# Editing a nanobody against an acyl carrier protein

The target is an acyl carrier protein from Thermodesulfobacteriota, and the sequence used may be only one domain of it.

Target sequence: MGTLQNIFNNSLDEWVIMENKIKALFADVLQISSDQINDRSTPYTIEAWDSLNHLNLIASFEEEFSIDIDPEEIPLMMVSYLQFKTYILNKLG

The binder is a 124-residue nanobody (VHH), numbered sequentially rather than by an antibody scheme.

Starting design: DVQLVESGGGLVHPGGSLRLSCAASGRTDDIDAVGWFRQAPGKDREFVAAIYWVVDLTYYADSVQGRFTISRDNDKNSVYLQMNSLKPEDTAVYYCAARVLDGSGNVDDYFDYWGRGTQVTVSS

Structure prediction before any mutation:
């Protein structure tokens, strides 16, 4: 692993920044390391991701991003981190 | 790992259209997202558009929003960039690049795999 990003390989854009903000908030709410979270993560792979903390996630994301999460989508957002992230990104787009 | 091959570049008049293709091979199950980047002579490489491999989520640079459309065909392990209403400032070498999951399922911020590029020239 290099110590310095290459400008050809380290294209920083708003998309990657937003993905990183989502992961950081998710990790902060669950009080886990961001390293434990990836697109395949589920409540079965992240012990802290239970029903109570899922509601905490919903509330925190609504506040941080000033969005209203549809109540009918809340259970579907718990299927995987990919589904959670995808809903947030679509709501912000 | 992942090999990427671009095609579909060429010469076109302003206002014209081109469709770029990016064919992925190798460990394509590890792909998280594919992006298009471009570099004009003497300029820094810039982001154009990206698409997630498994969900229909896309992102576009402001300069191409509304003119370019990125799409994918999972059966062919391919990503496409439909470029409409082309302008001289779109002239560049266009690269596709892939962001992959590591062995633990984590995503780096970097696009680690790059194609060789395809030239697009928009000129009268």
């Amino acid at each position: 692993m290099g110590t310095l990003q290459n400008i050809f390989n380290n294209s920083l854009d708003e998309w990657v920044i937003m993905e990183n903000k989502i992961k950081a908030l998710f990790a902060d709410v669950l009080q886990i390391s961001s390293d434990q979270i990836n697109d395949r993560s589920t409540p079965y792979t992240i012990e802290a991701w239970d029903s109570l903390n899922h509601l905490n996630l919903i509330a925190s994301f609504e506040e941080e991003f000033s969005i209203d999460i549809d109540p009918e989508e809340i259970p579907l957002m718990m299927v995987s981190y990919l589904q959670f992230k995808t809903y947030i990104l679509n709501k912000l787009g | 790992d992942v090999q990427l091959v671009e095609s579909g570049g060429g010469l076109v008049h302003p206002g014209g259209s081109l469709r770029l293709s990016c064919a992925a091979s190798g460990r394509t199950d590890d792909i998280d997202a594919v992006g298009w980047f471009r570099q004009a002579p003497g300029k820094d490489r810039e982001f154009v558009a990206a698409i997630y491999w498994v969900v229909d989520l896309t992102y576009y640079a402001d300069s191409v929003q509304g003119r370019f459309t990125i799409s994918r065909d999972n059966d062919k392990n391919s990503v496409y960039l439909q470029m409409n209403s082309l302008k001289p400032e779109d002239t560049a070498v266009y690269y596709c690049a892939a962001r992959v999951l590591d062995g633990s399922g984590n995503v780096d911020d970097y696009f680690d795999y790059w194609g060789r590029g395809t030239q697009v020239t928009v000129s009268s």

The site is a mostly helical surface on which target W15, V16, L82 and L89 lie among charged residues such as E19, D39 and K85. The starting binder approaches it mainly through CDR2 and CDR3. All structures and outcomes here are computational predictions, untested by experiment.

## 1. A33I/D56G/F111K

Binder A33 in CDR1 and F111 in CDR3 both pack against target W15, while D56 in CDR2 has no steady contact. The binder is modified through A33I/D56G/F111K, and its predicted affinity falls. The variant cannot be placed reliably on the target. Crowding W15 or setting a charge beside it may be responsible, but the edits are not separated. The starting design remains the running best.

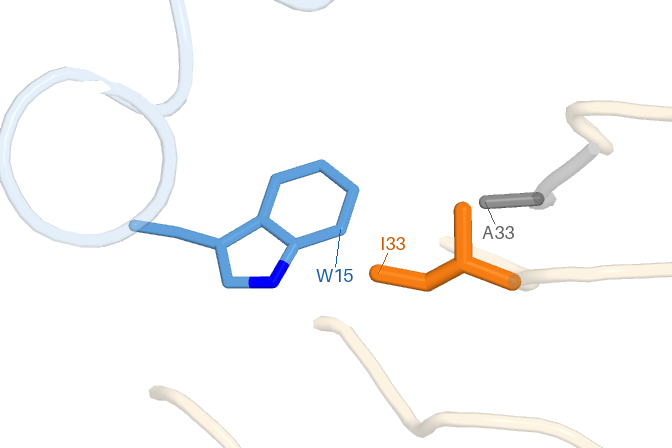
A33I beside target W15, with the old side chain in gray, the new one in orange and target residues in blue. Each close-up shows one of several predicted models, with close polar atoms joined by dashes; only those that persist from model to model count as bonds in the text.

## 2. D109S

Binder D109 in CDR3 rests on target V16 and hydrogen-bonds to N20. The D109S variant's affinity is estimated to be close to that of the running best. Serine keeps neither contact, which suggests that they contribute little. The edit is not kept.

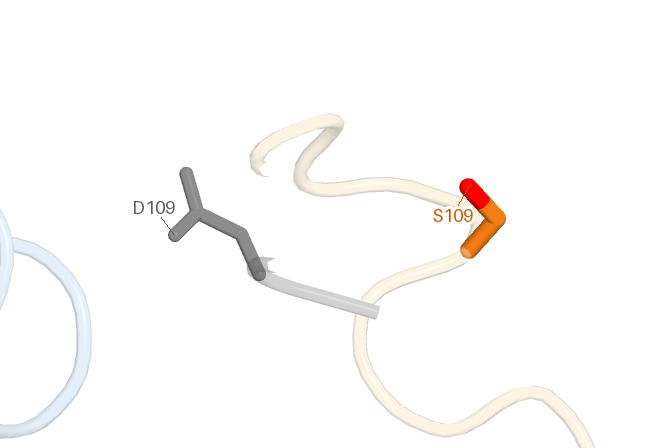
D109S, with the old binder laid onto the new pose and no target residue near enough to be drawn.

## 3. L57F

Binder L57 in CDR2 lies against target L89. With L57F introduced, predicted affinity rises sharply. Phenylalanine retains L89 and also reaches W15, while binder Y59 gains packing on target S11. The larger, flat side chain probably fills the space between two hydrophobic residues better than leucine does. This variant becomes the running best.

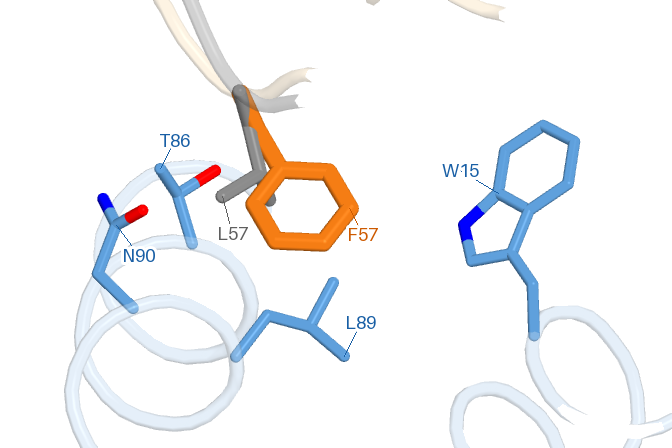
L57F with target W15, T86, L89 and N90.

## 4. Y59Q/D102G/Y110R

Binder Y59 in CDR2 packs on target S11 and W15, and hydrogen-bonds to E14 and the S11 backbone. D102 and Y110 in CDR3 have no stable contacts. Binding after Y59Q/D102G/Y110R is predicted to be weaker. Q59 retains only W15, G102 makes no steady contact, and R110 reaches target V16. The losses at position 59 are a plausible cause, though not an isolated one. The edits are discarded.

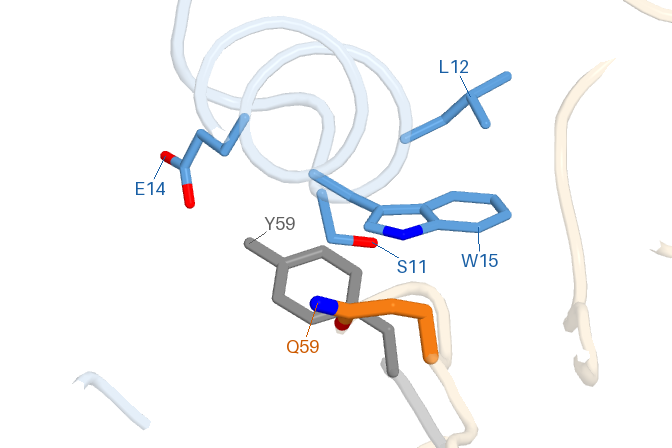
Y59Q with target S11, L12, E14 and W15.

## 5. Y52D/Y59G/L101I

Binder Y52 in CDR2 hydrogen-bonds to target W15, E19 and K85 and packs against W15, K85 and L89. Y59 contacts target S11, E14 and W15, and L101 in CDR3 leans on R40. When the binder is modified through Y52D/Y59G/L101I, its computed affinity falls steeply. No dependable pose emerges. Removing two rings from around W15 and putting an acid near E19 could both contribute. The running best stands.

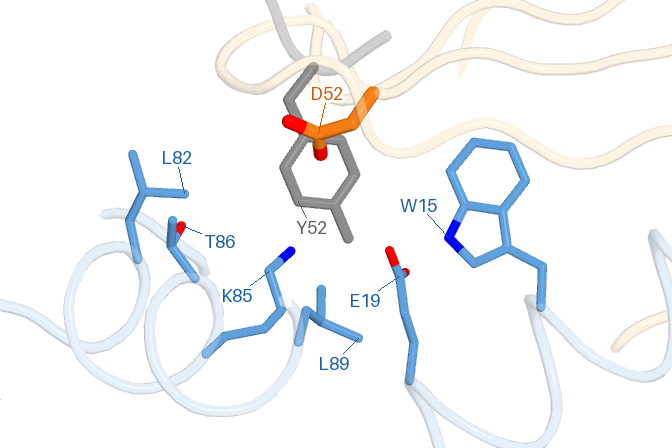
Y52D with target W15, E19, K85 and L89 among its neighbors.

## 6. D56R/F57W/Y59S

In CDR2, binder D56 grazes target N90, F57 packs on W15 and L89, and Y59 contacts S11, E14 and W15. The D56R/F57W/Y59S variant's affinity is estimated to be lower than that of the running best. In a shifted pose, W57 meets target F8, M18 and L89, S59 packs without tyrosine's hydrogen bonds, and R56 finds no partner. Binder framework residues F37 and F47 lose target L12 and S11, respectively. Tryptophan may be too bulky, but its effect cannot be separated. Nothing is carried forward.

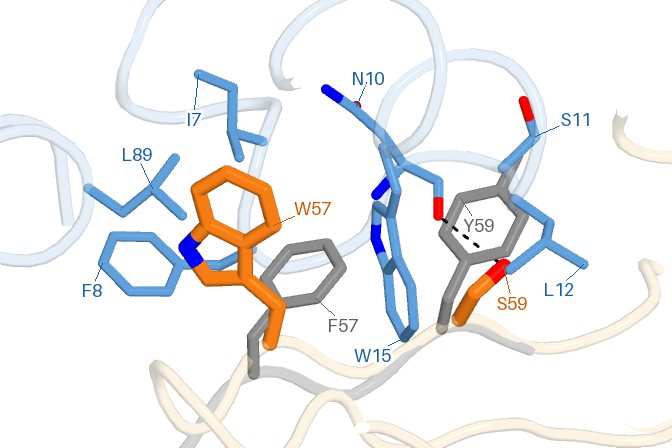
F57W/Y59S near target F8, S11, W15 and L89, with the old binder laid onto the new pose.

## 7. Y52I

Binder Y52 combines hydrogen bonds to target W15, E19 and K85 with packing on W15, K85 and L89. With Y52I introduced, modelled affinity drops sharply. The complex has no reliable arrangement. Isoleucine offers neither a ring nor a hydroxyl, and this single edit suggests that the tyrosine anchors the interface. Y52 stays.

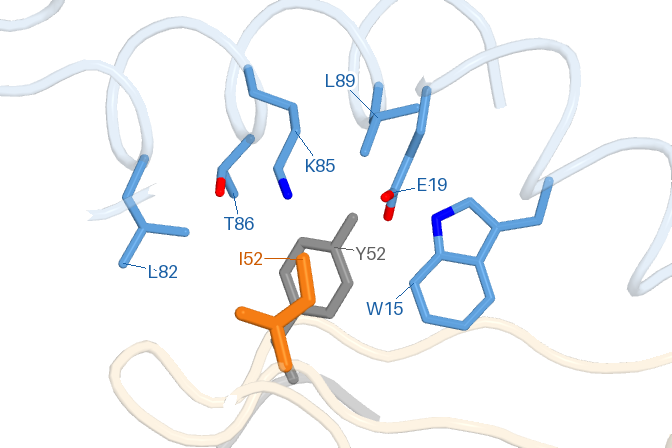
Y52I with target W15, E19, L82, K85, T86 and L89.

## 8. V55K/F57H/D109N

Binder V55 in CDR2 packs on target L82 and T86, and F57 on W15 and L89. D109 has no steady contact in the running best. Binding after V55K/F57H/D109N is expected to be much weaker. K55 keeps valine's partners, H57 contacts target T86, L89 and N90 but not W15, and N109 touches V16. Binder Y59 loses its hydrogen bond to target E14. More polar side chains may suit the leucine-bearing surface poorly, although no single edit can be blamed. All are dropped.

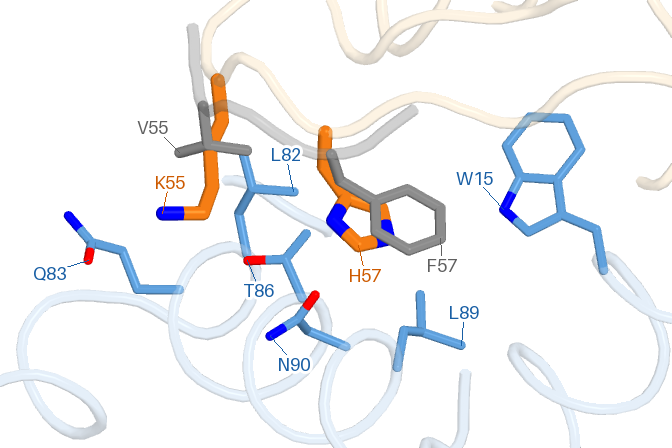
V55K and F57H with target W15, L82, T86, L89 and N90.

## 9. V54P

Binder V54 in CDR2 only brushes target L82. The binder is modified through V54P, and its predicted affinity falls markedly. No trustworthy pose is found. So light a contact does not explain the loss, but proline restricts the backbone and may distort the loop carrying Y52 and F57. Valine is retained.

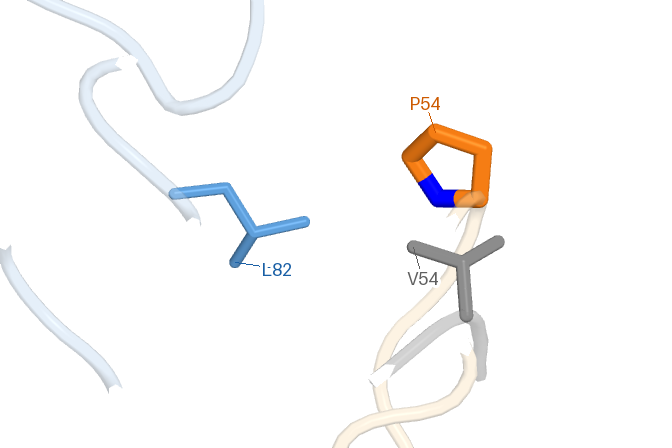
V54P beside target L82.

## 10. Y52R/V55A/V107S

Binder Y52 engages target W15, E19, K85 and L89, V55 packs on L82 and T86, and V107 in CDR3 has no steady partner. The Y52R/V55A/V107S variant's affinity is estimated to be far below that of the running best. R52 packs on target W15 and L89 and forms a salt bridge with E19, but sits near the like-charged K85. A55 makes only glancing contacts, and S107 hydrogen-bonds to target D13. The pose moves, and binder R99 and F111 both leave W15. The new polar contacts apparently do not offset the losses, and the variant is set aside.

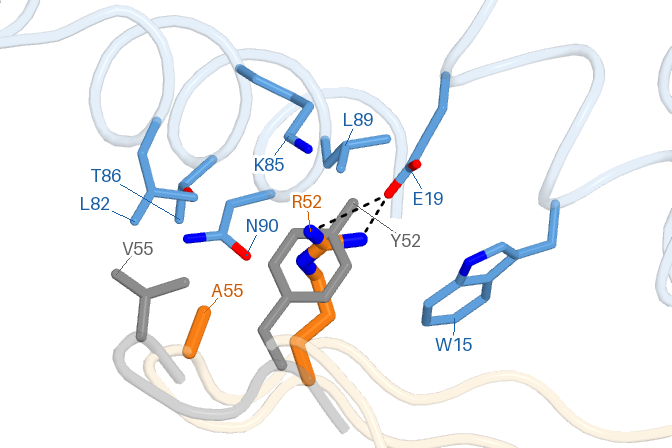
Y52R/V55A with target W15, E19, L82, K85 and T86 among the residues drawn.

## 11. D29F/Y59I/D109S

Binder D29 in CDR1 makes a backbone hydrogen bond to target R40, Y59 contacts S11, E14 and W15, and D109 has no stable partner. With D29F/Y59I/D109S introduced, predicted affinity rises. F29 keeps the backbone bond, I59 packs on S11 and W15 without hydrogen bonds, and S109 stays free. The pose shifts, bringing binder Y52 and F57 onto target T86 and binder D32 onto target D39, while Y52 leaves L89.

The gain may come from this reseating and cannot be assigned to one edit, although D109S alone made little difference earlier. Tyrosine's hydrogen bonds at position 59 appear dispensable here. All three edits pass into the new running best.

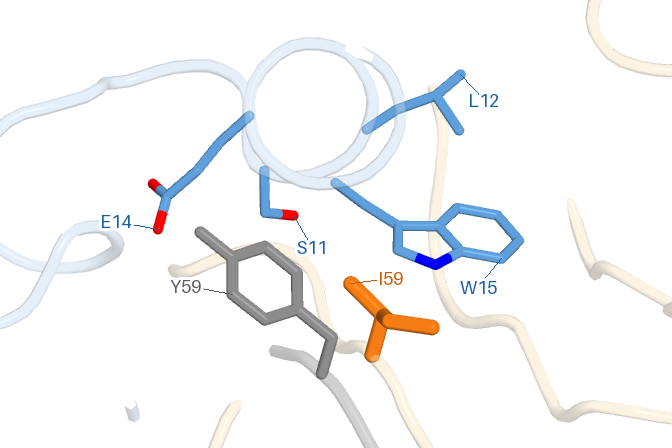
Y59I with target S11, L12, E14 and W15.

## 12. Y52W

Binder Y52 now packs on target W15, L82, K85 and T86, still hydrogen-bonding to W15, E19 and K85. Binding after Y52W is predicted to be much weaker. W52 packs on target L12 and W15 in an altered pose, with none of those hydrogen bonds, and binder A50 loses W15. An aromatic ring is apparently not enough, perhaps because this one is too large and lacks the hydroxyl. The edit is rejected.

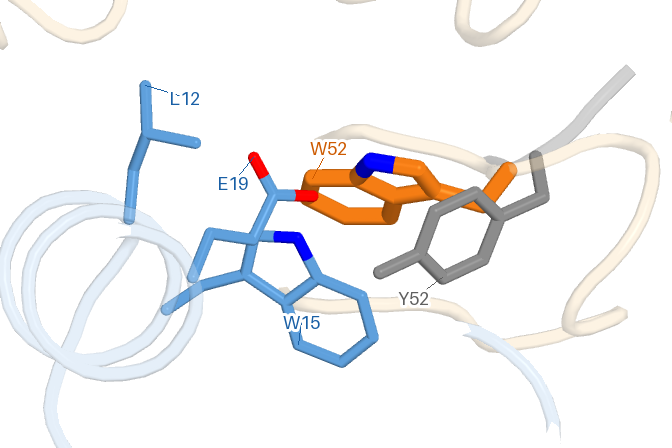
Y52W with target L12, W15 and E19, the old binder laid onto the new pose.

## 13. Y52V

Binder Y52 links target W15 and E19 to L82, K85 and T86. When the binder is modified through Y52V, its computed affinity falls steeply. V52 touches only W15, the pose changes, and binder F29 loses its bond to target R40. Valine is probably too short to span the site, and its side chain cannot hydrogen-bond. The running best is unchanged.

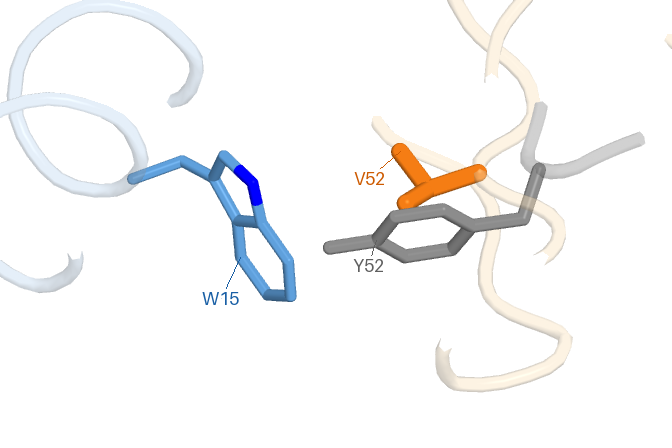
Y52V beside target W15, with the old binder laid onto the new pose.

## 14. F57Y

In the running best, binder F57 lies on target T86, L89 and N90. The F57Y variant's affinity is estimated to be lower than that of the running best. Y57 keeps L89 and N90 but loses T86, and as the pose shifts, binder Y110 leaves target V16. The added hydroxyl finds no hydrogen-bond partner on the target, so it may simply disturb the fit. Phenylalanine stays.

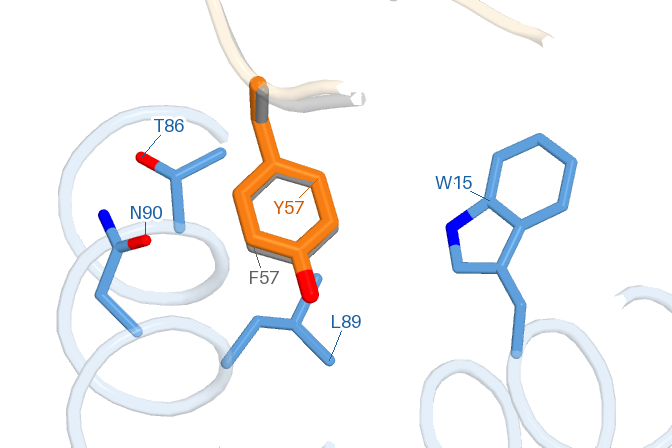
F57Y with target W15, T86, L89 and N90.

## 15. F29W/D30T/Y52F

In CDR1, binder F29 makes a backbone bond to target R40, which D30 touches lightly. Y52 contacts target W15, E19, L82, K85 and T86. With F29W/D30T/Y52F introduced, modelled affinity drops sharply. The binder repositions, W29 and T30 have no steady contacts, and F52 retains only packing on W15. This fits a need for the tyrosine hydroxyl, though the CDR1 edits may share responsibility. None is kept.

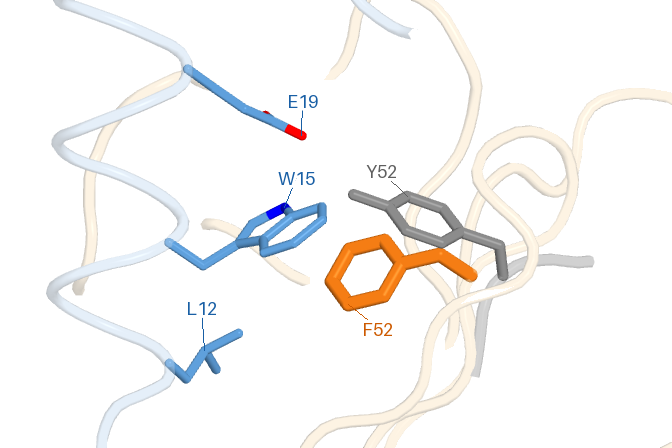
Y52F with target L12, W15 and E19, the old binder laid onto the new pose.

## 16. F57N

The ring of binder F57 covers target T86, L89 and N90. Binding after F57N is expected to be much weaker. N57 packs on T86 and hydrogen-bonds to its backbone but loses the other two residues. In the shifted pose, binder Y52 loses its bond to target K85, and binder R99 its salt bridge with target D39. One hydrogen bond seems a poor exchange for broad nonpolar packing, and the edit is discarded.

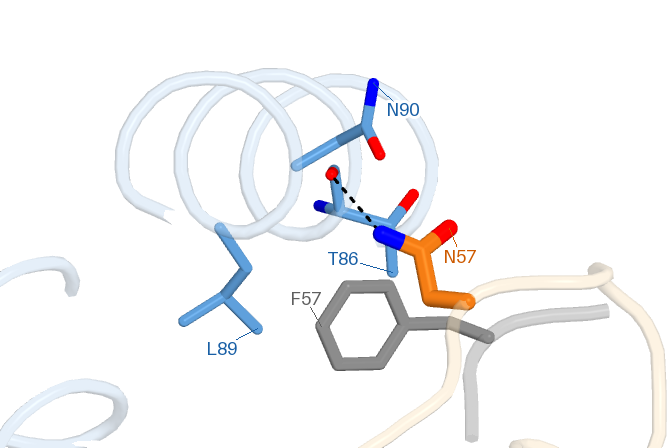
F57N with target T86, L89 and N90.

## 17. D32Y

Binder D32 in CDR1 packs against target D39, placing two negative charges close together. The binder is modified through D32Y, and its predicted affinity falls markedly. Y32 packs on target D39 and R40 and hydrogen-bonds to R40. However, the salt bridge from binder R99 to D39 disappears, and binder Y52 loses T86 and its bond to K85. The bulky ring probably costs more in neighboring contacts than it gains by removing the repulsion. D32 remains.

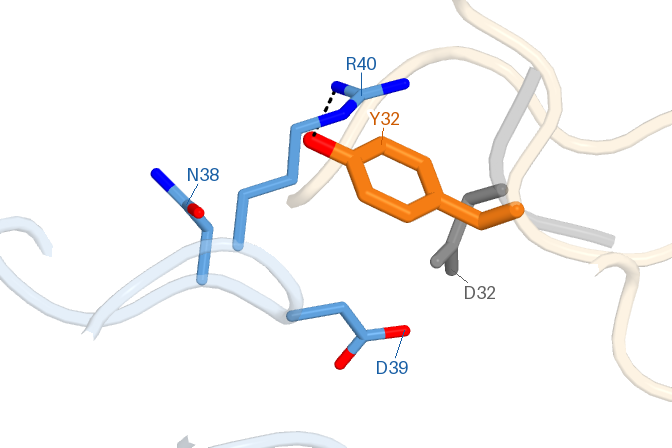
D32Y with target N38, D39 and R40.

## 18. Y52L

Binder Y52 holds target W15, E19 and K85 by hydrogen bonds and also packs on L82 and T86. The Y52L variant's affinity is estimated to be far below that of the running best. The variant yields no credible pose. As with isoleucine and valine, hydrophobicity alone seems unable to replace tyrosine's reach and polar tip. The edit is not adopted.

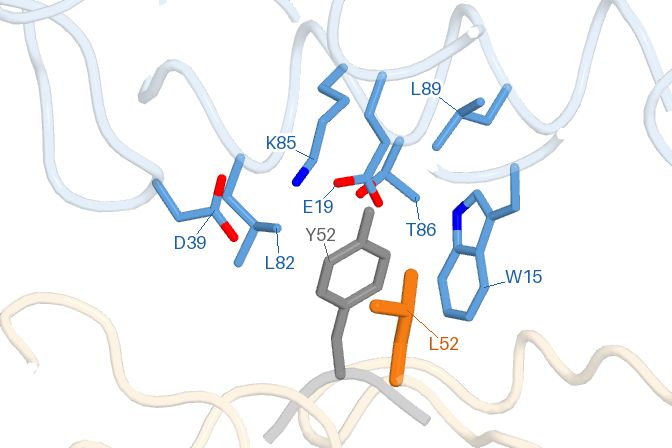
Y52L with target W15, E19, L82, K85 and T86 among the residues drawn.

## 19. F57R

Binder F57 rests on target T86, L89 and N90. With F57R introduced, predicted affinity falls. R57 hydrogen-bonds to N90 and packs on target W15 and G93, leaving T86 and L89. The pose shifts, and binder A50 loses W15. A flexible, charged side chain probably covers the surface around L89 less well than phenylalanine. The running best is retained.

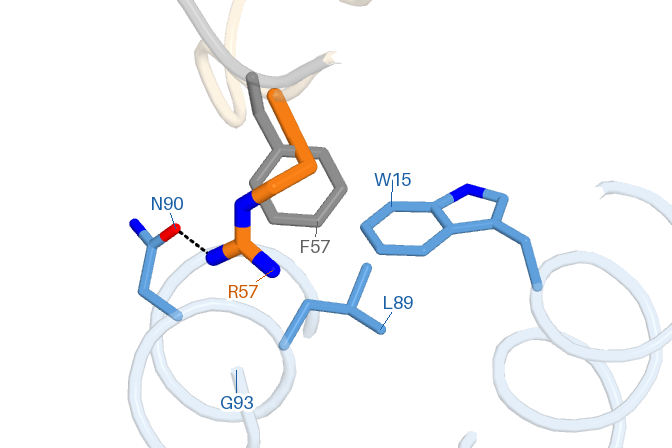
F57R with target W15, L89, N90 and G93, the old binder laid onto the new pose.

## The best design and what the target favors

The best design overall comes from trial 11 and carries D29F/L57F/Y59I/D109S. It is predicted to bind far more strongly than the starting design, with a confidently modelled interface.

Final design: DVQLVESGGGLVHPGGSLRLSCAASGRTFDIDAVGWFRQAPGKDREFVAAIYWVVDFTIYADSVQGRFTISRDNDKNSVYLQMNSLKPEDTAVYYCAARVLDGSGNVDSYFDYWGRGTQVTVSS

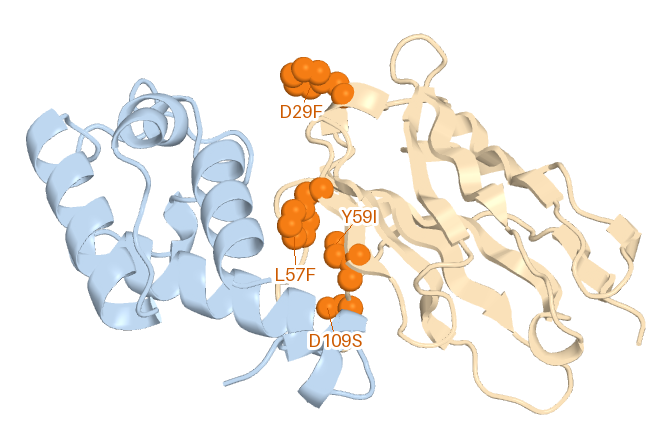
The whole final complex, with the target in pale blue, the binder in pale orange and side chains that differ from the start as orange spheres.

The predictions favor a binder that surrounds target W15, here with A50, Y52, I59, R99 and F111. Binder position 52 needs tyrosine, which combines ring packing with hydrogen bonds to target W15, E19 and K85. Every variant replacing it is predicted to bind much more weakly. Position 57 favors phenylalanine against target T86, L89 and N90, ahead of leucine, tyrosine, asparagine and arginine.

Around this core, binder V55 covers target L82 and T86, and binder R99 forms salt bridges with target E19 and D39. Binder F37 and F47 pack on target L12, and V107 and Y110 on V16. Position 59 accepts isoleucine, at least alongside its companion edits, while position 109 tolerates serine and needs no contact.

The predictions argue against proline at binder position 54, polar or charged side chains at 57, and tyrosine at 32, even though it removes a like-charge pairing. They favor preserving the fit of Y52 and F57 over adding a hydrogen bond or salt bridge that disturbs it.